Q: What chemical problem does this site pose?

A: The target, an RNA-binding protein from unclassified Bacteroidota, presents a helical surface where leucines and valines lie among arginines, lysine and glutamates. A binder has to cover greasy patches while accommodating the charges beside them. All structures and binding outcomes here are predictions from modeled interfaces, not measurements.

Q: These are the sequences, each numbered sequentially, without an antibody scheme.

Target: MSDELKLKLLLKMMFREMSLDRRFQETKVYGIWESTVGEAVAKRTQNLRVQNGTLYVSVDSSVLRSELQYAKYRLIRLLNSKMRSDAIKDIVFH

Starting nanobody: DVQLQASGGGSVQAGGSLRLSCVASQNLDDFASVGWYRQVPGSQRERVALIEFVVISYAGSVEGRFTISRDNAKNSIYLQMNNLKPEDSAVYYCRAELFSAYWGQGTQVTVSS

Predicted structure:
């Protein structure tokens, strides 16, 4: 196996490991959602999914959705603070 | 380290009012929840009023009589207590939580018949 091929393989393994770590950090949000937003919000959360640093949240109350949207950047700060990371870049409510 | 300083307790007759204050050493928006608990000797601390993110909740025994509020500019949480009953006598603690719960020093509320 050539030295060029060995280096290419090592770099590929490093990038894969970095990508897996990023995905792991993002998924921490599922474990801390209720402790961040409280039981009342968590019970009205129909779906919660993260992809590429964006958290997608479905809530079954239009009033609550509006309140959450108004407080979006505070929510991002709280989630990231609790996860000790900056994995969440944005939140989309629907 | 988060510091919470509670004040405003005292003695009042039943039907009276008191307003509790709690000053935090940092911005209240840094916490997932802030609020008030109370404790009678020999019992566990019980929730009185809580602000969890954007939702306010009360213990059933105080709903309609107590009102929690906050003033971010003053890093302060308030509990307005109206129509006080002897059963409301307790040490009241303010609480703020993100990772861990931080507690203020208690303030005594005593309601006499």
């Amino acid at each position: 196996m050539s030295d060029e091929l060995k280096l290419k393989l090592l770099l590929k393994m490093m990038f894969r490991e970095m990508s897996l770590d990023r995905r792991f950090q993002e998924t921490k949000v599922y474990g801390i959602w209720e402790s961040t937003v409280g039981e009342a919000v968590a019970k009205r959360t129909q779906n919660l999914r993260v992809q590429n640093g964006t958290l997608y949240v479905s809530v079954d109350s239009s009033v609550l959705r509006s309140e959450l949207q108004y407080a979006k950047y505070r929510l991002i700060r709280l989630l990231n603070s609790k996860m000790r990371s900056d994995a969440i870049k944005d939140i989309v409510f629907h | 380290d988060v510091q919470l300083q509670a004040s405003g307790g005292g003695s009042v007759q039943a039907g009276g009012s008191l307003r509790l204050s709690c000053v935090a050493s940092q911005n209240l928006d840094d916490f997932a929840s802030v609020g008030w608990y109370r404790q009678v000797p020999g019992s566990q601390r019980e929730r009185v009023a809580l602000i969890e993110f954007v939702v306010i909740s009360y213990a059933g025994s105080v709903e309609g009589r107590f009102t929690i509020s906050r003033d971010n500019a003053k890093n302060s949480i308030y509990l307005q207590m109206n129509n006080l009953k002897p059963e409301d006598s307790a040490v009241y603690y303010c609480r703020a939580e993100l990772f861990s719960a931080y507690w203020g020093q208690g303030t005594q509320v005593t309601v006499s018949s």

Each step mutates the incumbent, the best nanobody so far. What does D30L/L98A do?

A: Computed binding goes down sharply, leaving no reliable pose. In CDR1, D30 only grazed target L78, while CDR3's L98 packed against target K82 and made a backbone hydrogen bond to it. Alanine may be too small to preserve that packing.

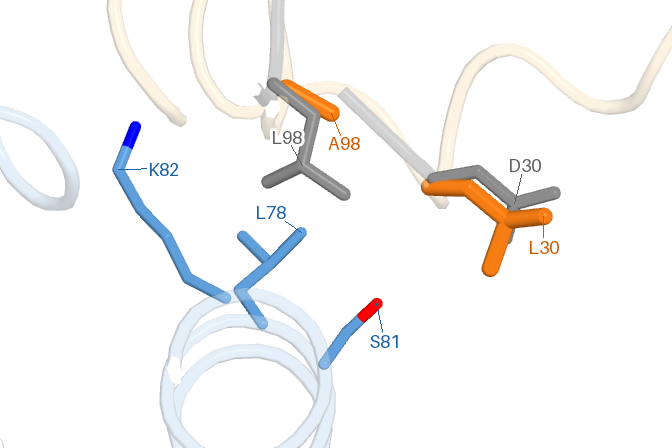
D30L/L98A near target L78, S81 and K82, with old side chains gray, new ones orange and target residues blue. The close-ups each come from a single predicted structure, whose polar contacts are dashed; the text follows the consensus of the predictions, so the two can differ.

Q: And A32L/L98D?

A: The pair is predicted to diminish binding greatly, and placement becomes uncertain. Leucine could crowd the spot where CDR1's A32 met target T36, and aspartate, despite its complementary charge, may pack poorly on target K82.

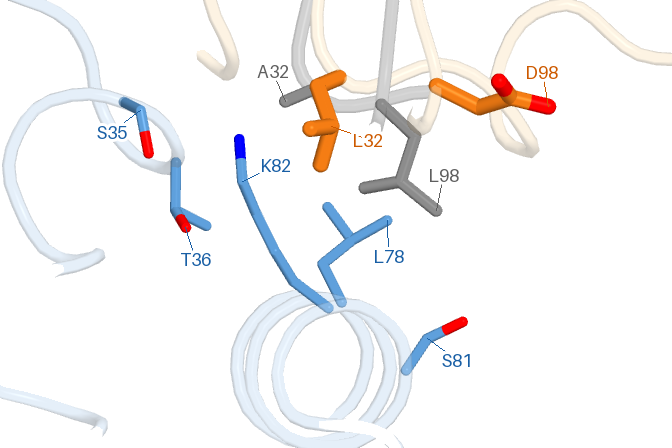
A32L/L98D beside target T36 and K82.

Q: What about V54L/F99L?

A: Computed binding goes far down, with no dependable pose. CDR2's V54 brushed target L64, E67 and A71, and CDR3's F99 rested on target R84. Both stay hydrophobic, so shape may be the issue.

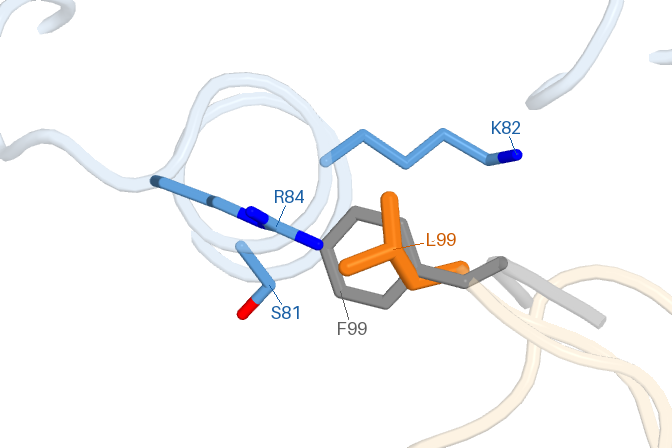
F99L near target S81, K82 and R84.

Q: How does D29T/F31I fare?

A: It is predicted to diminish binding severely, and the pose is unresolved. In CDR1, D29 packed and formed a salt bridge with target R74, which F31 hydrogen-bonded through backbone. Neutral threonine cannot supply that salt bridge.

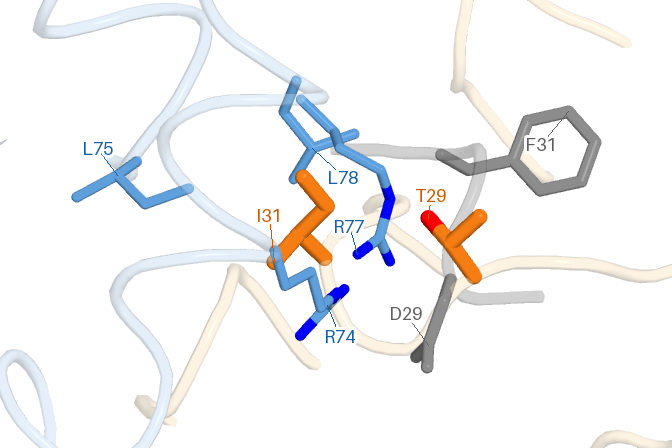
D29T/F31I around target R74 and R77.

Q: What happens with A32Y/F53V?

A: Computed binding goes down steeply, without a credible pose. CDR2's F53 spanned target V37, L68, A71, R74, L75 and L78. Valine offers less surface there, while tyrosine may overcrowd target T36; either could be responsible.

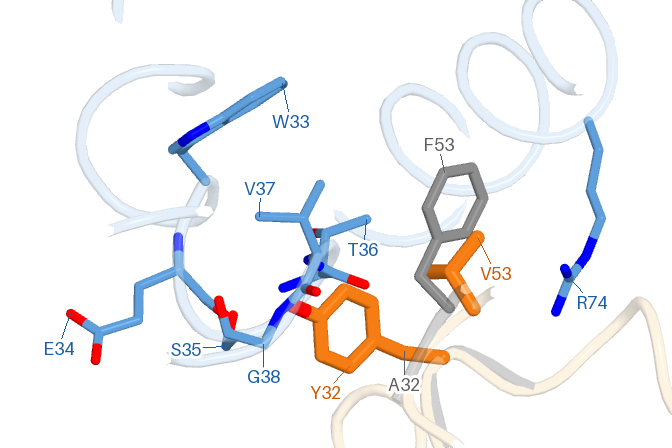
A32Y/F53V near target T36, V37 and R74.

Q: And F99I alone?

A: Computed binding goes down, and placement is doubtful. In this background, isoleucine may fail to replace the flat ring lying against target R84.

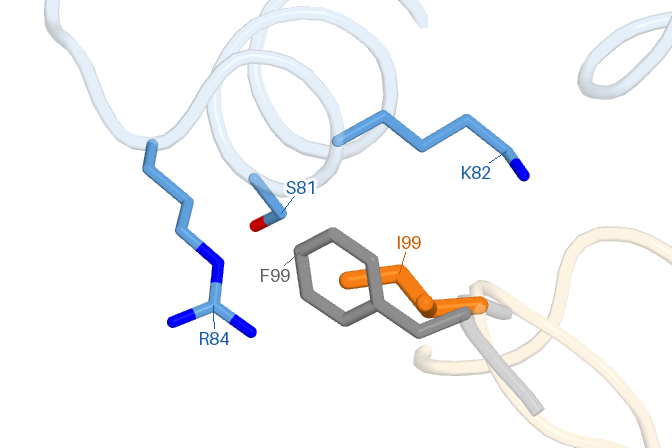
F99I beside target S81, K82 and R84.

Q: What does L28Q/E52Y give?

A: It is predicted to diminish binding heavily, with no settled pose. CDR1's L28 skimmed target R74, and CDR2's E52 lay against target G38. A ring might fit badly so near the target's backbone.

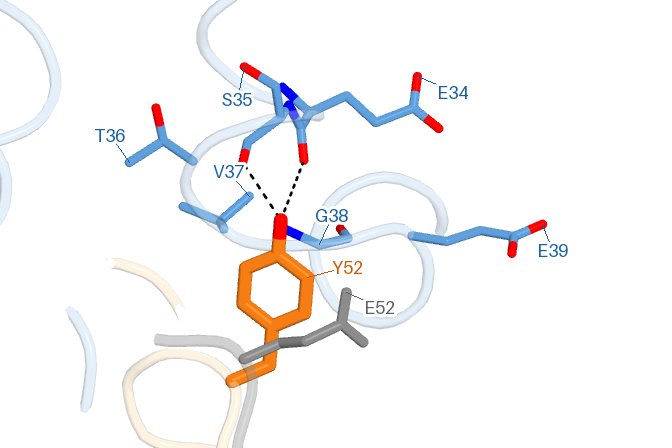
E52Y near target V37, G38 and E39.

Q: How about V54A?

A: Computed binding goes down a long way, and no trustworthy pose emerges. Valine's faint contacts with target L64, E67 and A71 hardly explain so large an effect.

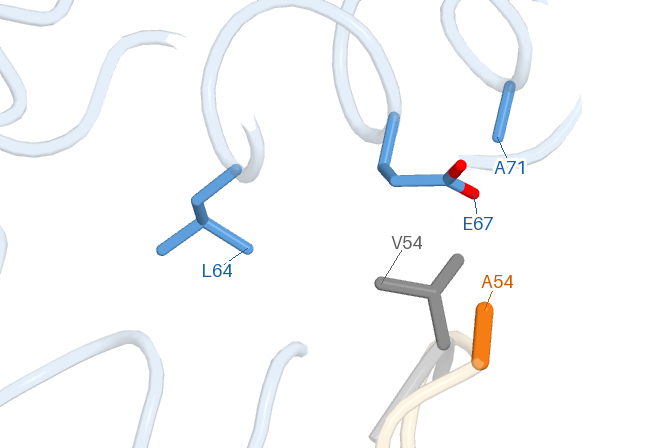
V54A facing target L64, E67 and A71.

Q: And V54L by itself?

A: This too is predicted to diminish binding greatly and leaves the pose uncertain, so it could account for the V54L/F99L result. With smaller and larger replacements both losing, valine's branched shape may support CDR2.

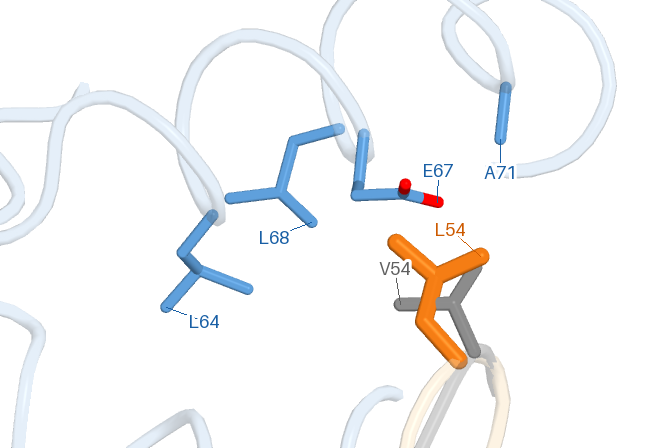
V54L facing target L64, E67, L68 and A71.

Q: What comes of D30G?

A: Computed binding goes down, with no firm placement. The slight touch on target L78 explains little; glycine may loosen CDR1, and it removes a negative charge near the target's arginines.

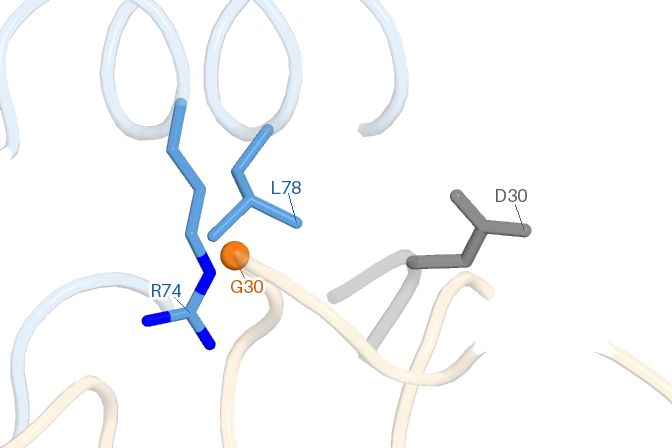
D30G near target R74 and L78.

Q: And D29Y/V55H?

A: Computed binding goes far down, and the pose is unreliable. Tyrosine cannot form the salt bridge to target R74, and polar histidine replaces a CDR2 valine that packed on target A40.

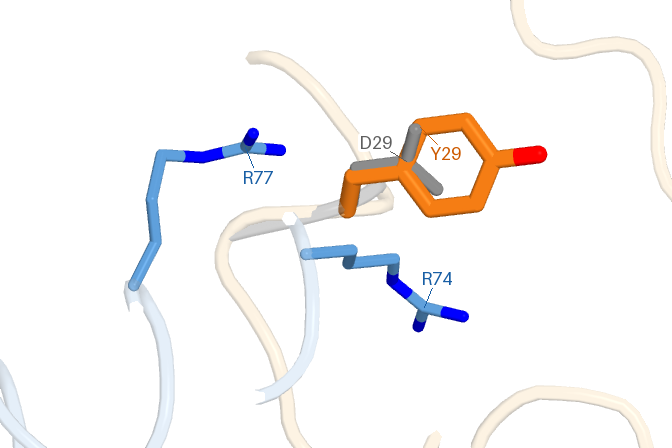
D29Y beside target R74 and R77.

Q: What does L98H do?

A: It is predicted to boost binding and becomes the incumbent. Histidine keeps leucine's packing and backbone hydrogen bond with target K82, adds packing on target L78 and S81, and hydrogen-bonds to S81. A compact ring that can both pack and hydrogen-bond seems to suit this partly polar patch.

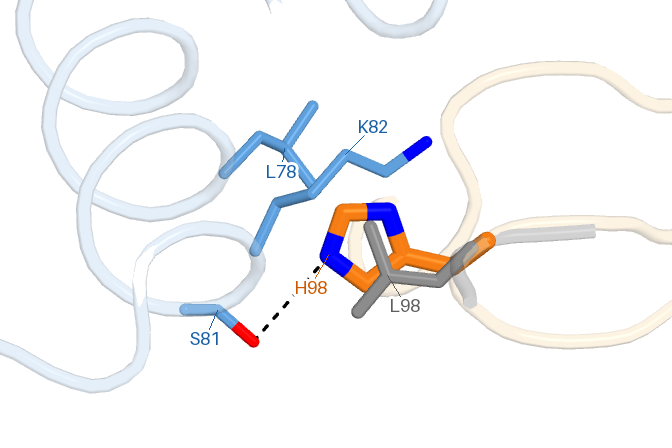
L98H against target L78, S81 and K82.

Q: On that background, what about D29H/F99Y?

A: Computed binding goes down. D29 had its salt bridge and packing with target R74, plus backbone hydrogen bonds to target R74 and R77; histidine holds no lasting contact. The ring at 99 leaves target S81, K82 and R84 for target Y70, suggesting a shifted pose.

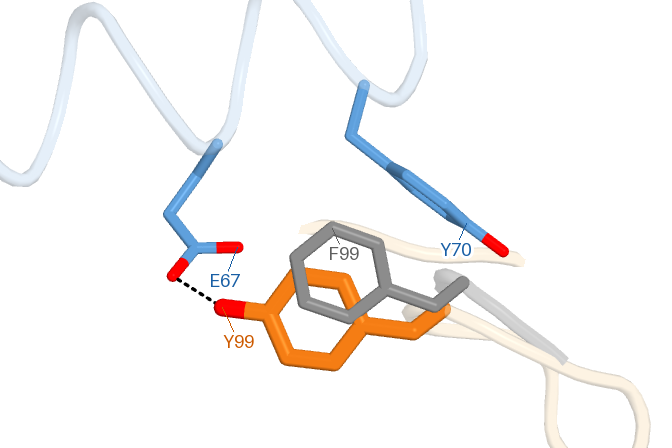
F99Y with target E67 and Y70.

Q: How does F31W/H98R turn out?

A: The pair is predicted to diminish binding sharply, with no convincing pose. Arginine replaces the histidine nestled against target L78, S81 and K82, and may repel that lysine. Tryptophan could disturb F31's backbone hydrogen bond to target R74.

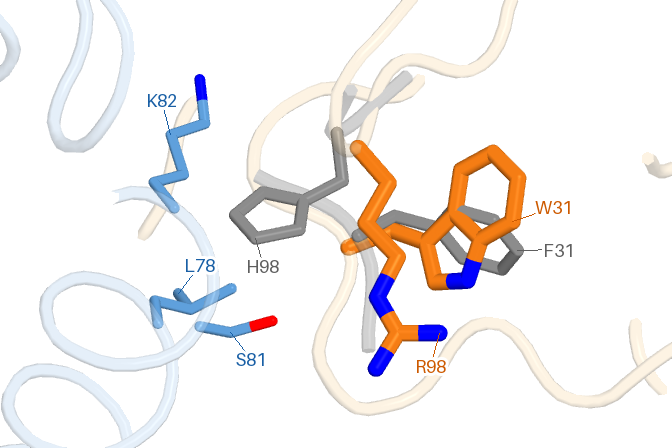
F31W/H98R with target L78, S81 and K82.

Q: And F99I/S100D?

A: Computed binding goes up, and both mutations join the incumbent. Isoleucine only grazes target S81 and K82, whereas phenylalanine packed on both and on target R84. CDR3's position 100 has no stable contact before or after. H98 gains a hydrogen bond to target L78's backbone, while F53 loses its backbone bond to target R74.

Aspartate might favor the basic surface from a distance. But F99I alone lost before H98 was present, so the background could also matter.

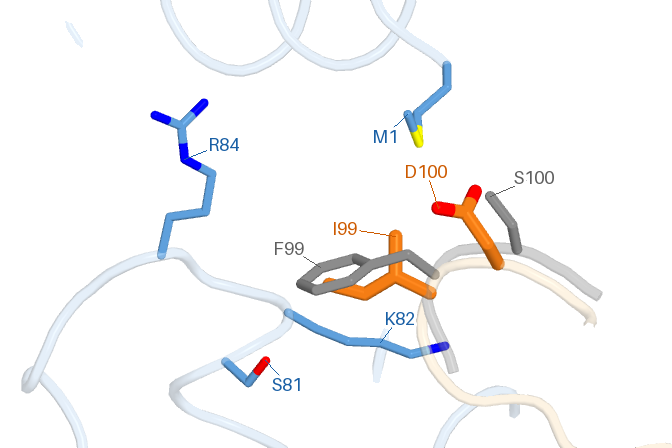
F99I/S100D near target S81, K82 and R84.

Q: What about D30W/F53W?

A: Computed binding goes down steeply, and placement is uncertain. D30 has a salt bridge to target R77 in the incumbent, which tryptophan cannot make. The larger ring at 53 may also overfill the patch around target L75.

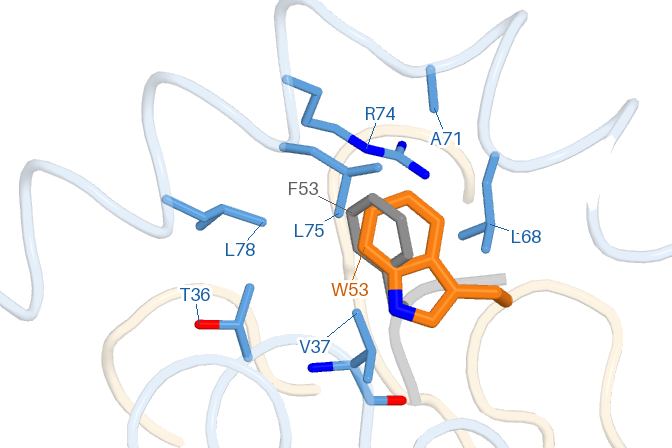
F53W among target V37, L68, A71, R74, L75 and L78.

Q: What does L28I/F53I do?

A: It is predicted to boost binding, and both mutations are carried forward. Position 28 still just skims target R74, and I53 keeps only target L75 from phenylalanine's broad footprint. V54 now packs on target L64 and L68, and I99 on target K82, while E52 and V55 lose their packing on target G38 and A40. The smaller side chain may let CDR2 reseat, though neither mutation is tested alone.

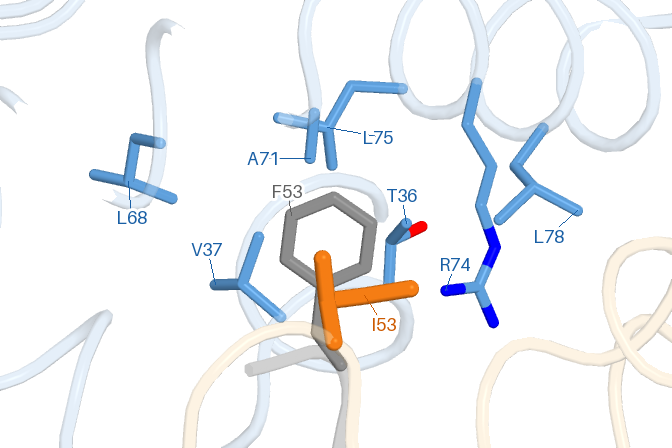
F53I near target L68, A71 and L75.

Q: And E52Q/H98F?

A: Computed binding goes far down. Glutamine brushes target V37 and G38 much as glutamate did, but loses a faint touch on target E39. Phenylalanine packs on target L78, S81 and K82 and keeps the backbone bond to K82, yet lacks histidine's hydrogen bond to target L78's backbone. That loss may matter, as may the charge removed at 52.

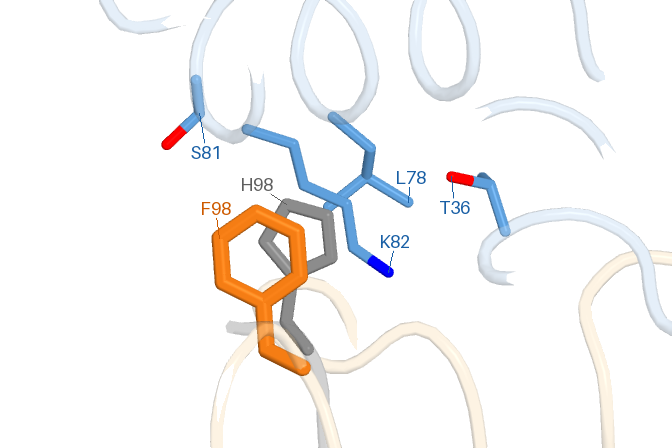
H98F against target L78, S81 and K82.

Q: How does F31V/I53L fare?

A: It is predicted to diminish binding. V31 retains the backbone hydrogen bond to target R74, L53 reaches target V37, A71 and R74 as well as L75, and V55 regains target A40. However, D29 loses its salt bridge and packing with target R74, and A32 leaves target T36. Broader CDR2 packing apparently cannot repay those CDR1 losses.

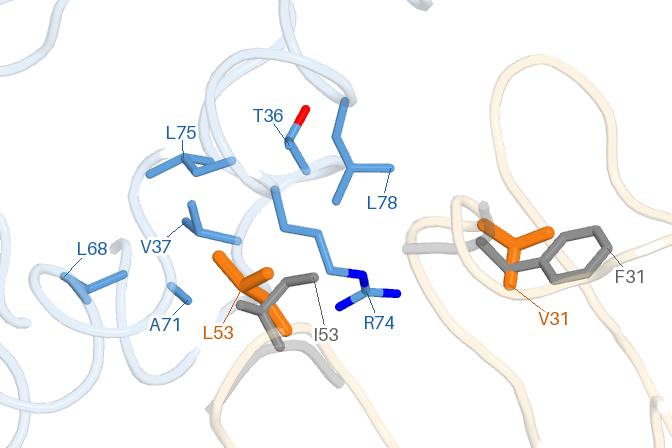
F31V/I53L with target V37, A71, R74 and L75.

Q: Which design comes out best?

A: It is L28I/F53I/L98H/F99I/S100D, with a confidently modeled interface and computed binding far above the start.

Final nanobody: DVQLQASGGGSVQAGGSLRLSCVASQNIDDFASVGWYRQVPGSQRERVALIEIVVISYAGSVEGRFTISRDNAKNSIYLQMNNLKPEDSAVYYCRAEHIDAYWGQGTQVTVSS

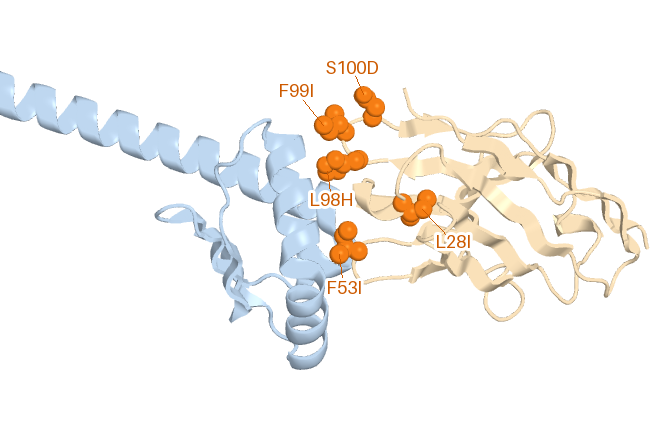
The final complex, with the target pale blue, the nanobody pale orange and mutated side chains as orange spheres.

Q: What does this target want from a binder?

A: The predictions favor acidic side chains at binder 29 and 30, pairing with target R74 and R77. Binder F31 adds a backbone hydrogen bond to target R74, and small A32 fits against target T36. In CDR2, they favor branched hydrophobes: I53 on target L75, and V54 on target L64, E67 and L68. In CDR3, the clearest gain is histidine at 98, packing and hydrogen-bonding around target L78 and K82, with I99 on K82 and D100 alongside. Framework R70 remains near target R74, an unexplored like-charge pairing.

The predictions argue against removing the CDR1 acids, resizing V54, adding bulk at 32 or 53, or replacing H98 with arginine or phenylalanine. Most of those warnings come from paired mutations, so they are less certain than the isolated results for D30 and V54.